Interviewer: The target is profilin from Trichoplax.

Target sequence: MSWDGFITKIVASGKVAQAAIYGRDGCIWALSPGFQLSGDEVKVILDYKKNISSLKTDGFTVNGVKYTLLTVAQDQCMLIGTAQQGGGVYISFTKQAFVLGTYTHSMQPGPCETVISETAEELIKLGY

Starting minibinder: SLREEIIDILDDFEKIIDIIIEALKKYKDEEVRKELNELIDDLEEFVEKMLKHADDEEKSKILMHQFDVLSHSINRQLKKIVKKYEEKKENN

Folding the sequences together gives this model.
């Protein structure tokens, strides 16, 4: 399955609003239509361990939308963020990449988390 | 009402804690127990934060959304911890 194939599957689930896969080097592997992080946004995500406190208090942006870090799920190094008006973001790291998905205020967080977690696990199984 | 919604969340918190405590009784592996206790700590810390702000309606709505997110993640993590331990036993 190509990187674009992973994104197509994620979006087709109906449980994720926008999705992306980035390499840990900051390179784009795949994006959902109309969705992209700036270089600064990617850098903040890649450096999250150094800035956990500020991510919880000051927040971060993804495609220009502000989220605050709620927690880091330890089992997959998954960043879990929420937006003030509802909605949120899940960012799960693999060996070589991170898989990111958002949900809107009208969508459920649990199903979104599941899709992103399972996609990251699949990449890990493939050695990525 | 706000008060009723907070009571519902406290009921949900207690149910999740009870499930984790039952797992602590069942699983004696030290690594599994450490992971389970970390989930309890995360939940307790969050609920304390929610109770601290219980009289602030705007903050409570944000925290209620965050509790929903946190509880789903903790349930997912709990399932993974149990699966990992059960696979370890089957391979021995």
């Amino acid at each position: 399955m190509s990187w674009d194939g992973f994104i197509t599957k994620i979006v087709a689930s109906g449980k994720v609003a926008q999705a992306a896969i980035y390499g840990r080097d900051g390179c784009i592997w795949a994006l959902s239509p109309g969705f992209q992080l700036s270089g600064d946004e990617v850098k903040v995500i890649l450096d999250y361990k150094k800035n956990i406190s500020s991510l919880k208090t000051d927040g971060f942006t993804v495609n220009g939308v502000k989220y605050t870090l709620l927690t880091v799920a330890q089992d997959q190094c998954m960043l879990i963020g929420t937006a003030q008006q509802g909605g949120g973001v899940y960012i799960s790291f693999t060996k070589q990449a991170f898989v990111l998905g958002t949900y809107t205020h009208s969508m459920q967080p649990g199903p979104c988390e599941t899709v992103i977690s399972e996609t990251a696990e699949e990449l890990i199984k493939l050695g990525y | 009402s706000l008060r009723e919604e907070i009571i519902d969340i406290l009921d949900d918190f207690e149910k999740i804690i009870d499930i984790i405590i039952e797992a602590l009784k069942k699983y004696k592996d030290e690594e599994v127990r450490k992971e389970l206790n970390e989930l309890i700590d995360d939940l307790e810390e969050f609920v304390e934060k929610m109770l601290k702000h219980a009289d602030d309606e705007e903050k409570s709505k944000i925290l209620m959304h965050q509790f929903d997110v946190l509880s789903h993640s903790i349930n997912r993590q709990l399932k993974k911890i149990v699966k990992k331990y059960e696979e370890k036993k089957e391979n021995n």

All structures and binding outcomes here are predictions from modelled complexes, not measurements.

Suppose the first candidate combines E38D and F46N in binder helix 2 with Q66E and V69T in helix 3. E38 has no steady partner, while the others all touch target L70. Q66 also hydrogen-bonds to target T82, and V69 meets target Y90 and P109. What happens to binding?

Designer: It would probably weaken sharply, and no reliable pose emerges. Making the side chains around target L70 more polar may spoil a hydrophobic patch.

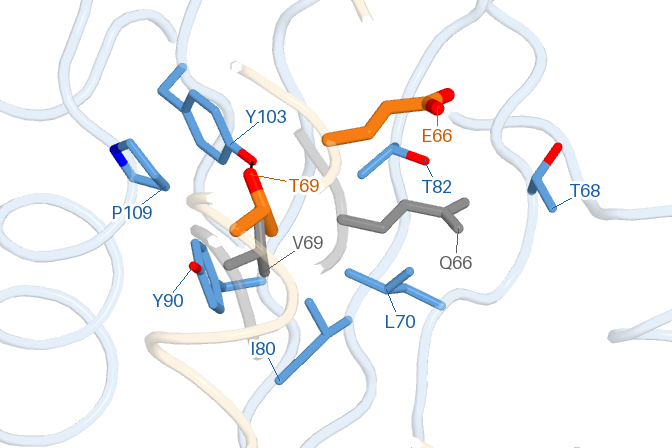
Binder mutations V69T and Q66E near target L70, T82 and Y90, with old side chains gray, new ones orange and target residues blue. Throughout, dashed lines are the polar contacts of just the one model drawn; the discussion ignores those that don't recur across predictions.

Interviewer: In helix 3, H72 rests on target G110, and K80 forms salt bridges with target D75 and E121. Does H72Q with K80I gain or lose affinity?

Designer: Likely neither. Q72 hydrogen-bonds to the backbone of target G110, while I80 only grazes the target. Either those salt bridges matter little or the changes offset each other. The template, our best design so far, stays.

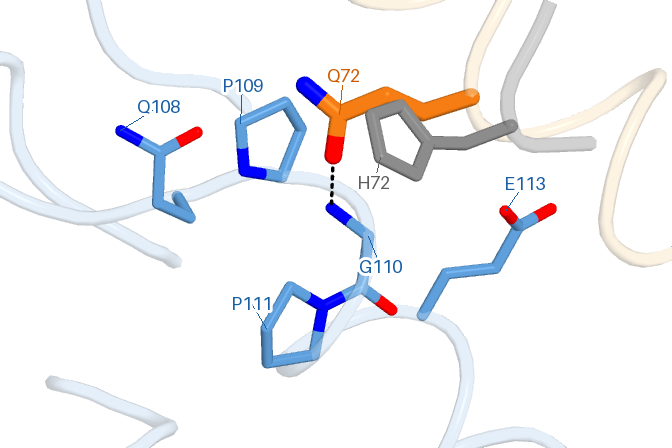
Binder mutation H72Q near target P109 and G110.

Interviewer: Binder S73 hydrogen-bonds to target E113, and Q66 to target T82. Where does Q66T with S73Y land?

Designer: Far below the template in the predictions, without a dependable pose. Threonine may be too short to replace glutamine, or tyrosine too bulky for its site.

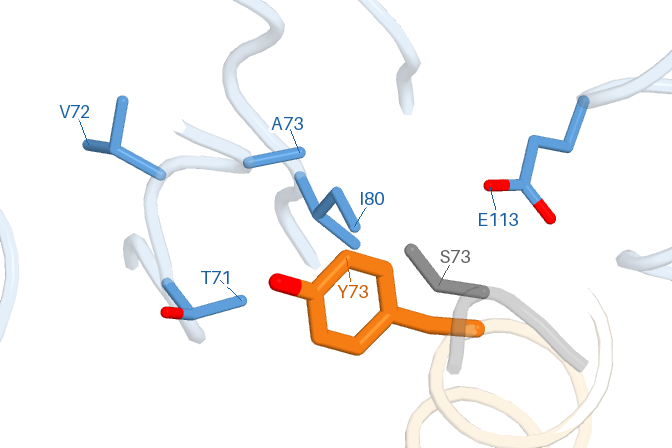
Binder mutation S73Y near target I80 and E113.

Interviewer: Binder R76 pairs with target D75 and E113, and Q77 lies against target A73. Where does R76V with Q77H stand?

Designer: Well behind in predicted binding, with no clear docking. Two long polar side chains go at once, so I cannot separate their effects.

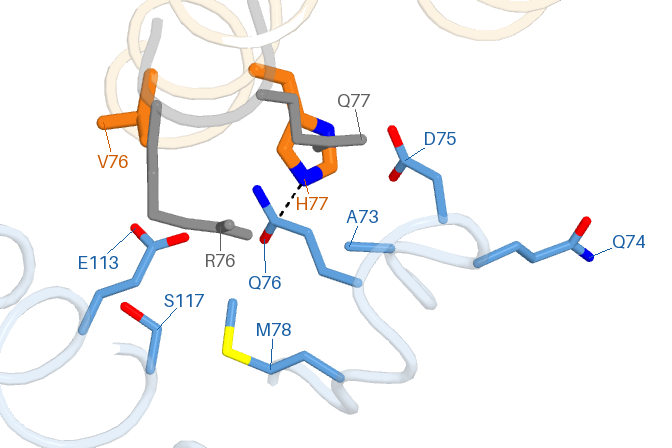
Binder mutations R76V and Q77H near target A73, D75 and E113.

Interviewer: Would E38K, Q66L, L70V and Q77L be a step backward? Binder E38 lacks a partner, binder L70 brushes target L70 and T71, and the glutamines contact target T82 and A73 respectively.

Designer: Yes, predicted binding worsens greatly and the pose is uncertain. Leucine cannot reproduce the hydrogen bond from Q66, which may contribute.

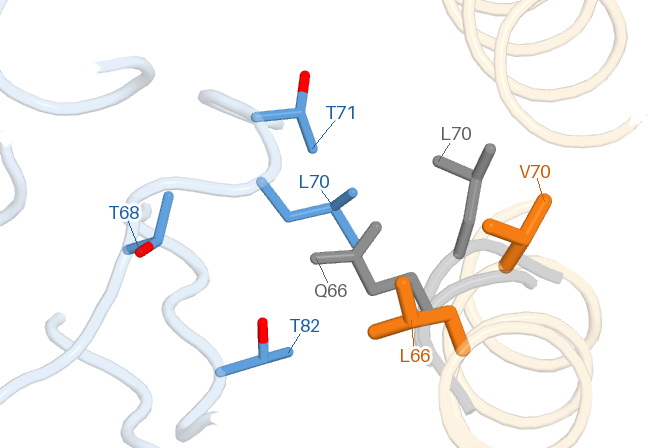
Binder mutations Q66L and L70V near target L70, T71 and T82.

Interviewer: Suppose we introduce I62V and K80L. Binder I62, in helix 3, touches the target's loop residue Q84, and K80 has its salt bridges.

Designer: Probably little change. V62 hardly reaches target Q84, and L80 leans on target D75. Again, the charge at 80 appears dispensable in this template.

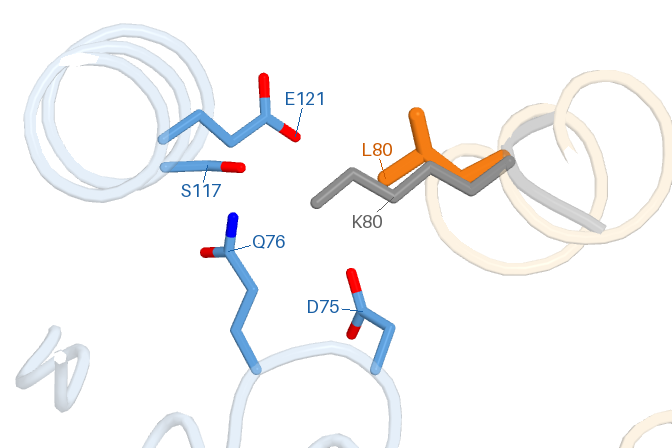
Binder mutation K80L near target D75 and E121.

Interviewer: Does L70S with Q77V gain or lose affinity? Binder L70 only skims the target, and Q77 sits against target A73.

Designer: It likely loses a great deal, and no convincing complex forms. Such modest contacts don't explain that, though serine and valine both favor helices less than the residues they replace.

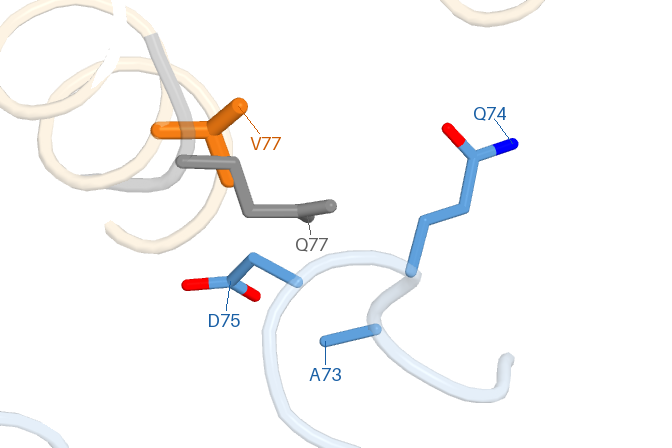
Binder mutation Q77V near target A73, Q74 and D75.

Interviewer: Where does a candidate with E38K, F46Y, R76M and K80F land? Binder E38 is unengaged, F46 touches target L70, and R76 and K80 both pair with target D75.

Designer: On par, by prediction. Y46 keeps the contact, K38 grazes the target, M76 lies against target E113, and F80 against target D75 and Q76. Binder K84 now pairs with target D75, perhaps compensating for the lost salt bridges.

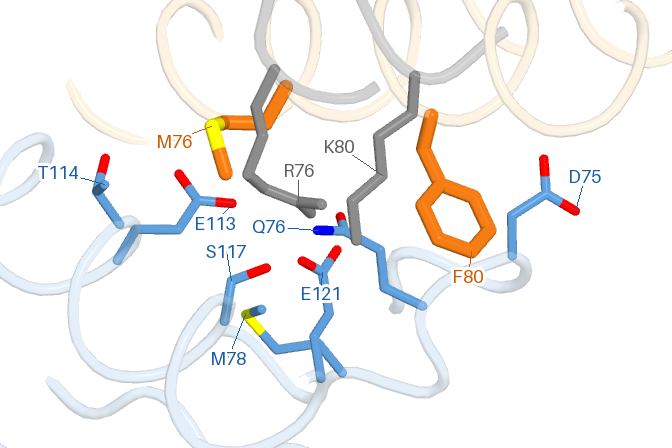
Binder mutations R76M and K80F near target D75, Q76 and E113.

Interviewer: Where does F46V, Q66M, R76K and Q77R stand? The original residues contact target L70, T82, E113 and A73, respectively.

Designer: Far behind the template, as modelled. V46 and R77 make only glancing contact, M66 loses target T82, and K76 turns to target S117. Binder S73 also loses its hydrogen bond to target E113. Keeping a positive charge at 76 seems insufficient to offset these losses.

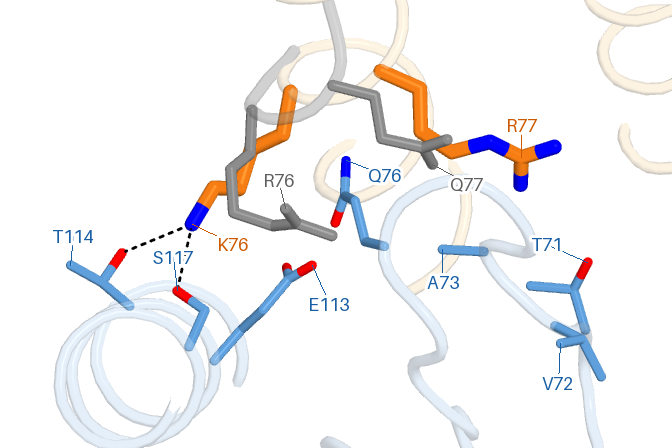
Binder mutations R76K and Q77R near target A73, E113 and S117.

Interviewer: Would E38A, R76A, Q77L and K80R be a step backward? Binder E38 has no partner, Q77 meets target A73, and R76 and K80 share target D75.

Designer: Yes, a large one in the predictions. R80 keeps that salt bridge and L77 touches target D75, but neither alanine engages. With the S73 hydrogen bond gone too, losing hold of target E113 is a plausible cause.

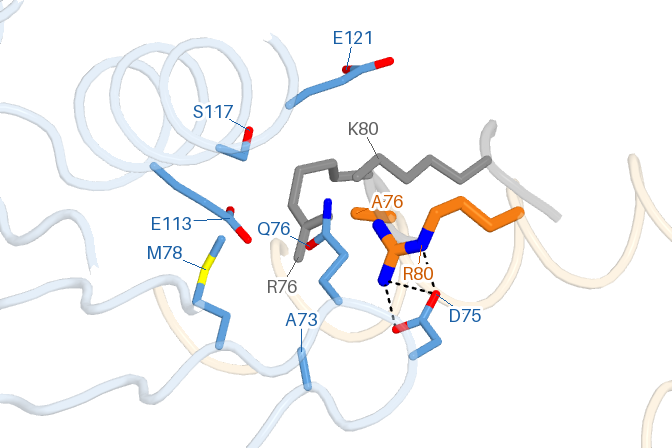
Binder mutations K80R and R76A near target D75, Q76 and E113.

Interviewer: Suppose we try E38R, I62M, Q66N and R76D. Binder E38 is free, I62 touches target Q84, Q66 bonds to target T82, and R76 to target D75 and E113.

Designer: Binding would probably weaken, and the pose shifts. M62 and N66 preserve the old contacts and R38 bonds to the backbone of target V72, but D76 touches nothing steadily, and binder H65 loses its packing. The acidic target residues may repel the aspartate.

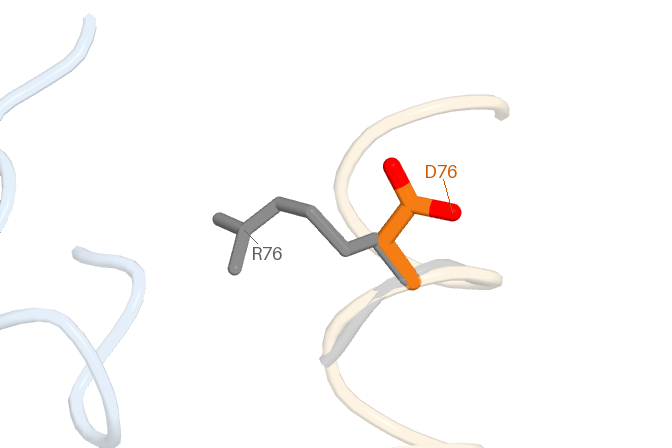
Binder mutation R76D, with the template overlaid on the candidate's pose and no target residue near enough to be drawn.

Interviewer: Does Q66L, D68L, L70Q and R76V gain or lose affinity? In helix 3, D68 brushes target P109 and L70 brushes target T71, while Q66 and R76 make their polar contacts.

Designer: It likely loses heavily, with no trustworthy pose. Q66L and R76V have each appeared in other poor candidates, so both are suspects.

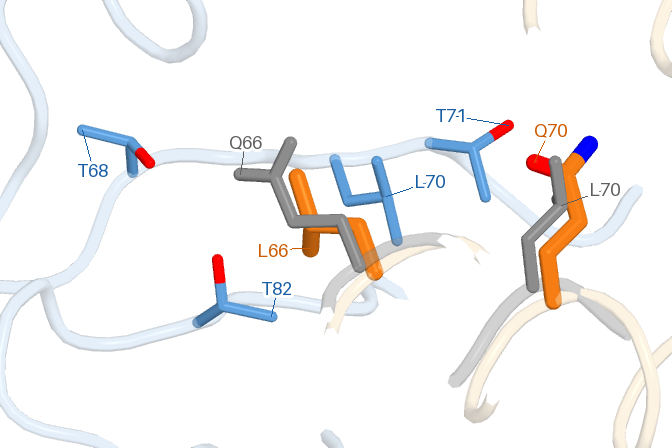
Binder mutations Q66L and L70Q, overlaid on the template's pose near target L70 and T82.

Interviewer: Where does Q66S, D68I, V69F and H72T land? Binder Q66 bonds to target T82, D68 skims target P109, V69 nestles among target L70, Y90 and P109, and H72 touches target G110.

Designer: Far below, the predictions say, and its placement is unresolved. Phenylalanine may overfill the valine's space, and serine may not reach target T82.

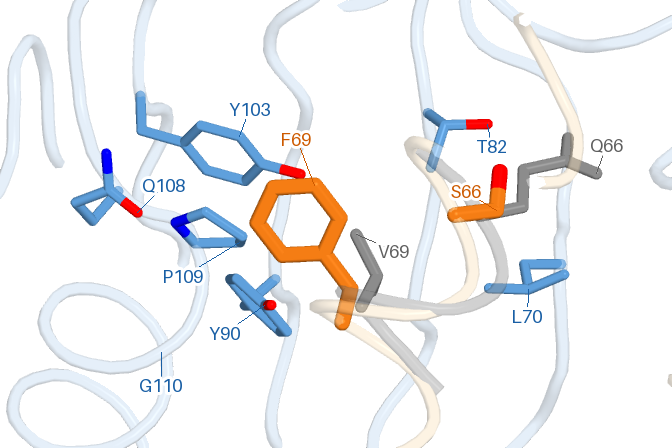
Binder mutations V69F and Q66S, overlaid on the template's pose near target L70, T82, Y90 and P109.

Interviewer: Where does E38N with F46L stand? In helix 2, E38 has no steady contact and F46 lies on target L70.

Designer: Ahead in predicted binding, so both mutations enter the template. Neither new residue contacts the target steadily, although binder D42 gains a hydrogen bond to target T71. Helix 2 may settle better, but that bond also appears in weaker candidates, so the contacts don't fully explain the gain.

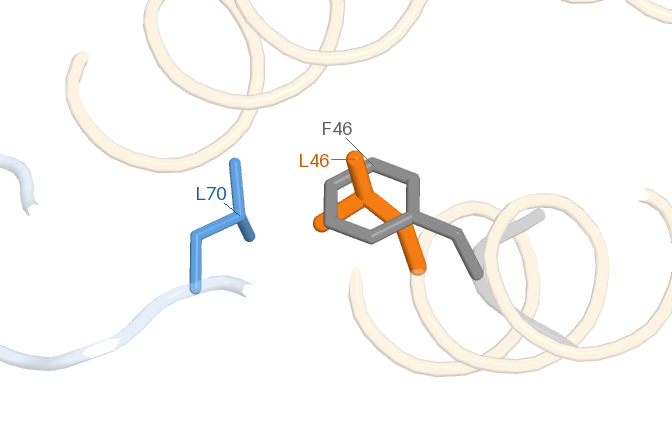
Binder mutation F46L near target L70.

Interviewer: Would L70W, S73I, R76Q and K80E be a step backward from this template? Binder L70 grazes the target, S73 and R76 hold target E113, and K80 pairs with target D75 and E121.

Designer: Yes, predicted binding falls steeply, with no settled pose. Isoleucine lacks the serine's hydroxyl, and glutamate brings negative charge toward an acidic surface. Either could contribute.

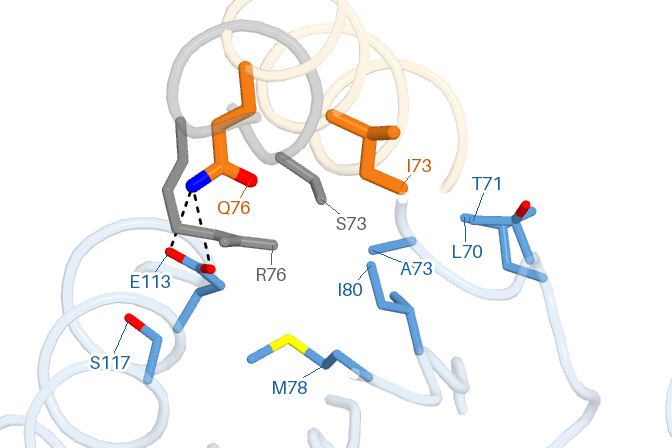
Binder mutations R76Q and S73I near target I80 and E113.

Interviewer: Suppose we introduce N38K, S73H, R76L and K80R. Binder N38 is unengaged, S73 and R76 contact target E113, and R76 and K80 pair with target D75.

Designer: Binding would likely improve, and all four carry forward. K38 hydrogen-bonds to target T71 and the V72 backbone. H73 keeps a hydrogen bond to target E113 while packing against target I80. L76 covers target G110 and E113, and R80 retains the bridge to target D75. Added packing with preserved polar contacts may be the advantage, though no mutation can be credited alone.

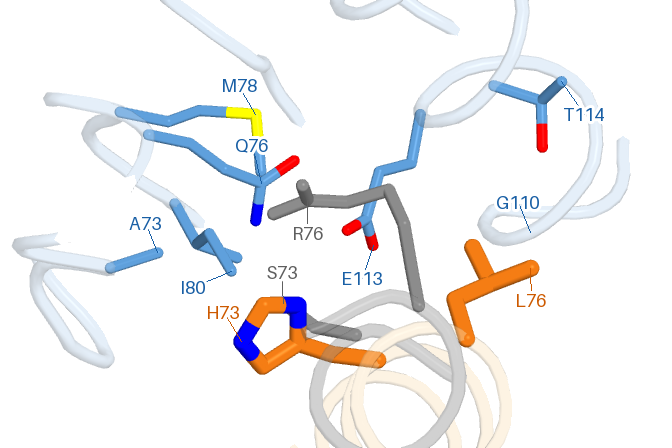
Binder mutations R76L and S73H near target I80, G110 and E113.

Interviewer: Does H73F with R80T gain or lose affinity? Binder H73 contacts target I80 and E113, and R80 contacts target D75 and Q76.

Designer: It likely loses a lot. F73 sits against target T71, A73 and I80 but cannot hydrogen-bond to target E113, and T80 makes no lasting contact. Since position 80 tolerated uncharged residues earlier, I suspect the lost histidine bond, though the salt bridge may matter more with leucine at 76.

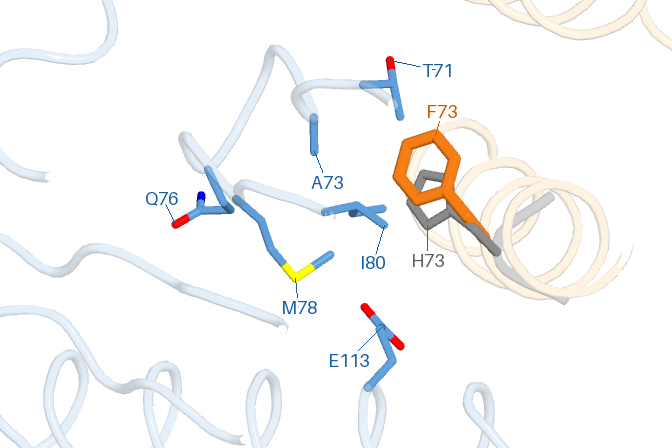
Binder mutation H73F near target A73, I80 and E113.

Interviewer: Which design is best overall?

Designer: The template carrying E38K, F46L, S73H, R76L and K80R relative to the start. It is predicted to bind far better, with a confidently modelled interface.

Final sequence: SLREEIIDILDDFEKIIDIIIEALKKYKDEEVRKELNKLIDDLEELVEKMLKHADDEEKSKILMHQFDVLSHHINLQLKRIVKKYEEKKENN

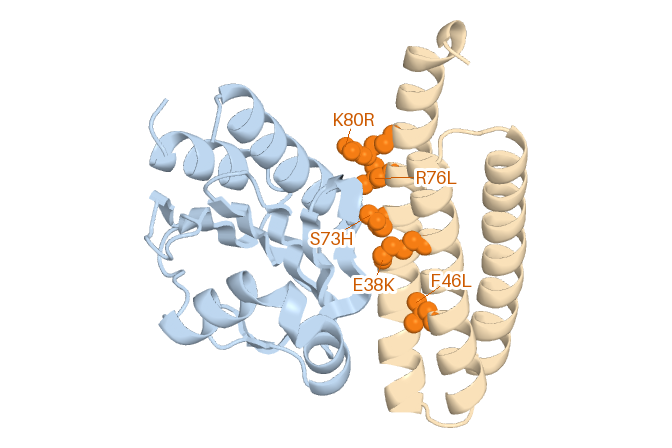
The final complex, with the target pale blue, the binder pale orange and side chains that differ from the start as orange spheres.

Interviewer: What does this target want from a binder?

Designer: The predictions favor helix 3 lying across the target's strands, with binder H65, Q66 and V69 around target T82. That means a hydrogen-bonding amide at 66 and a compact hydrophobic residue at 69. They favor histidine at 73 to combine packing with a bond to target E113, and leucine at 76 beside it. Binder Q77, R80 and K84 supply polar and positive partners for target D75, while K38 and D42 in helix 2 bond to target T71.

Most of these preferences are inferred from combined mutations. Every candidate altering binder Q66, V69, L70 or Q77 has weaker predicted binding, so those are best kept. The predictions also discourage acidic residues at 76 or 80, and side chains at 73 that give up the hydrogen bond to target E113.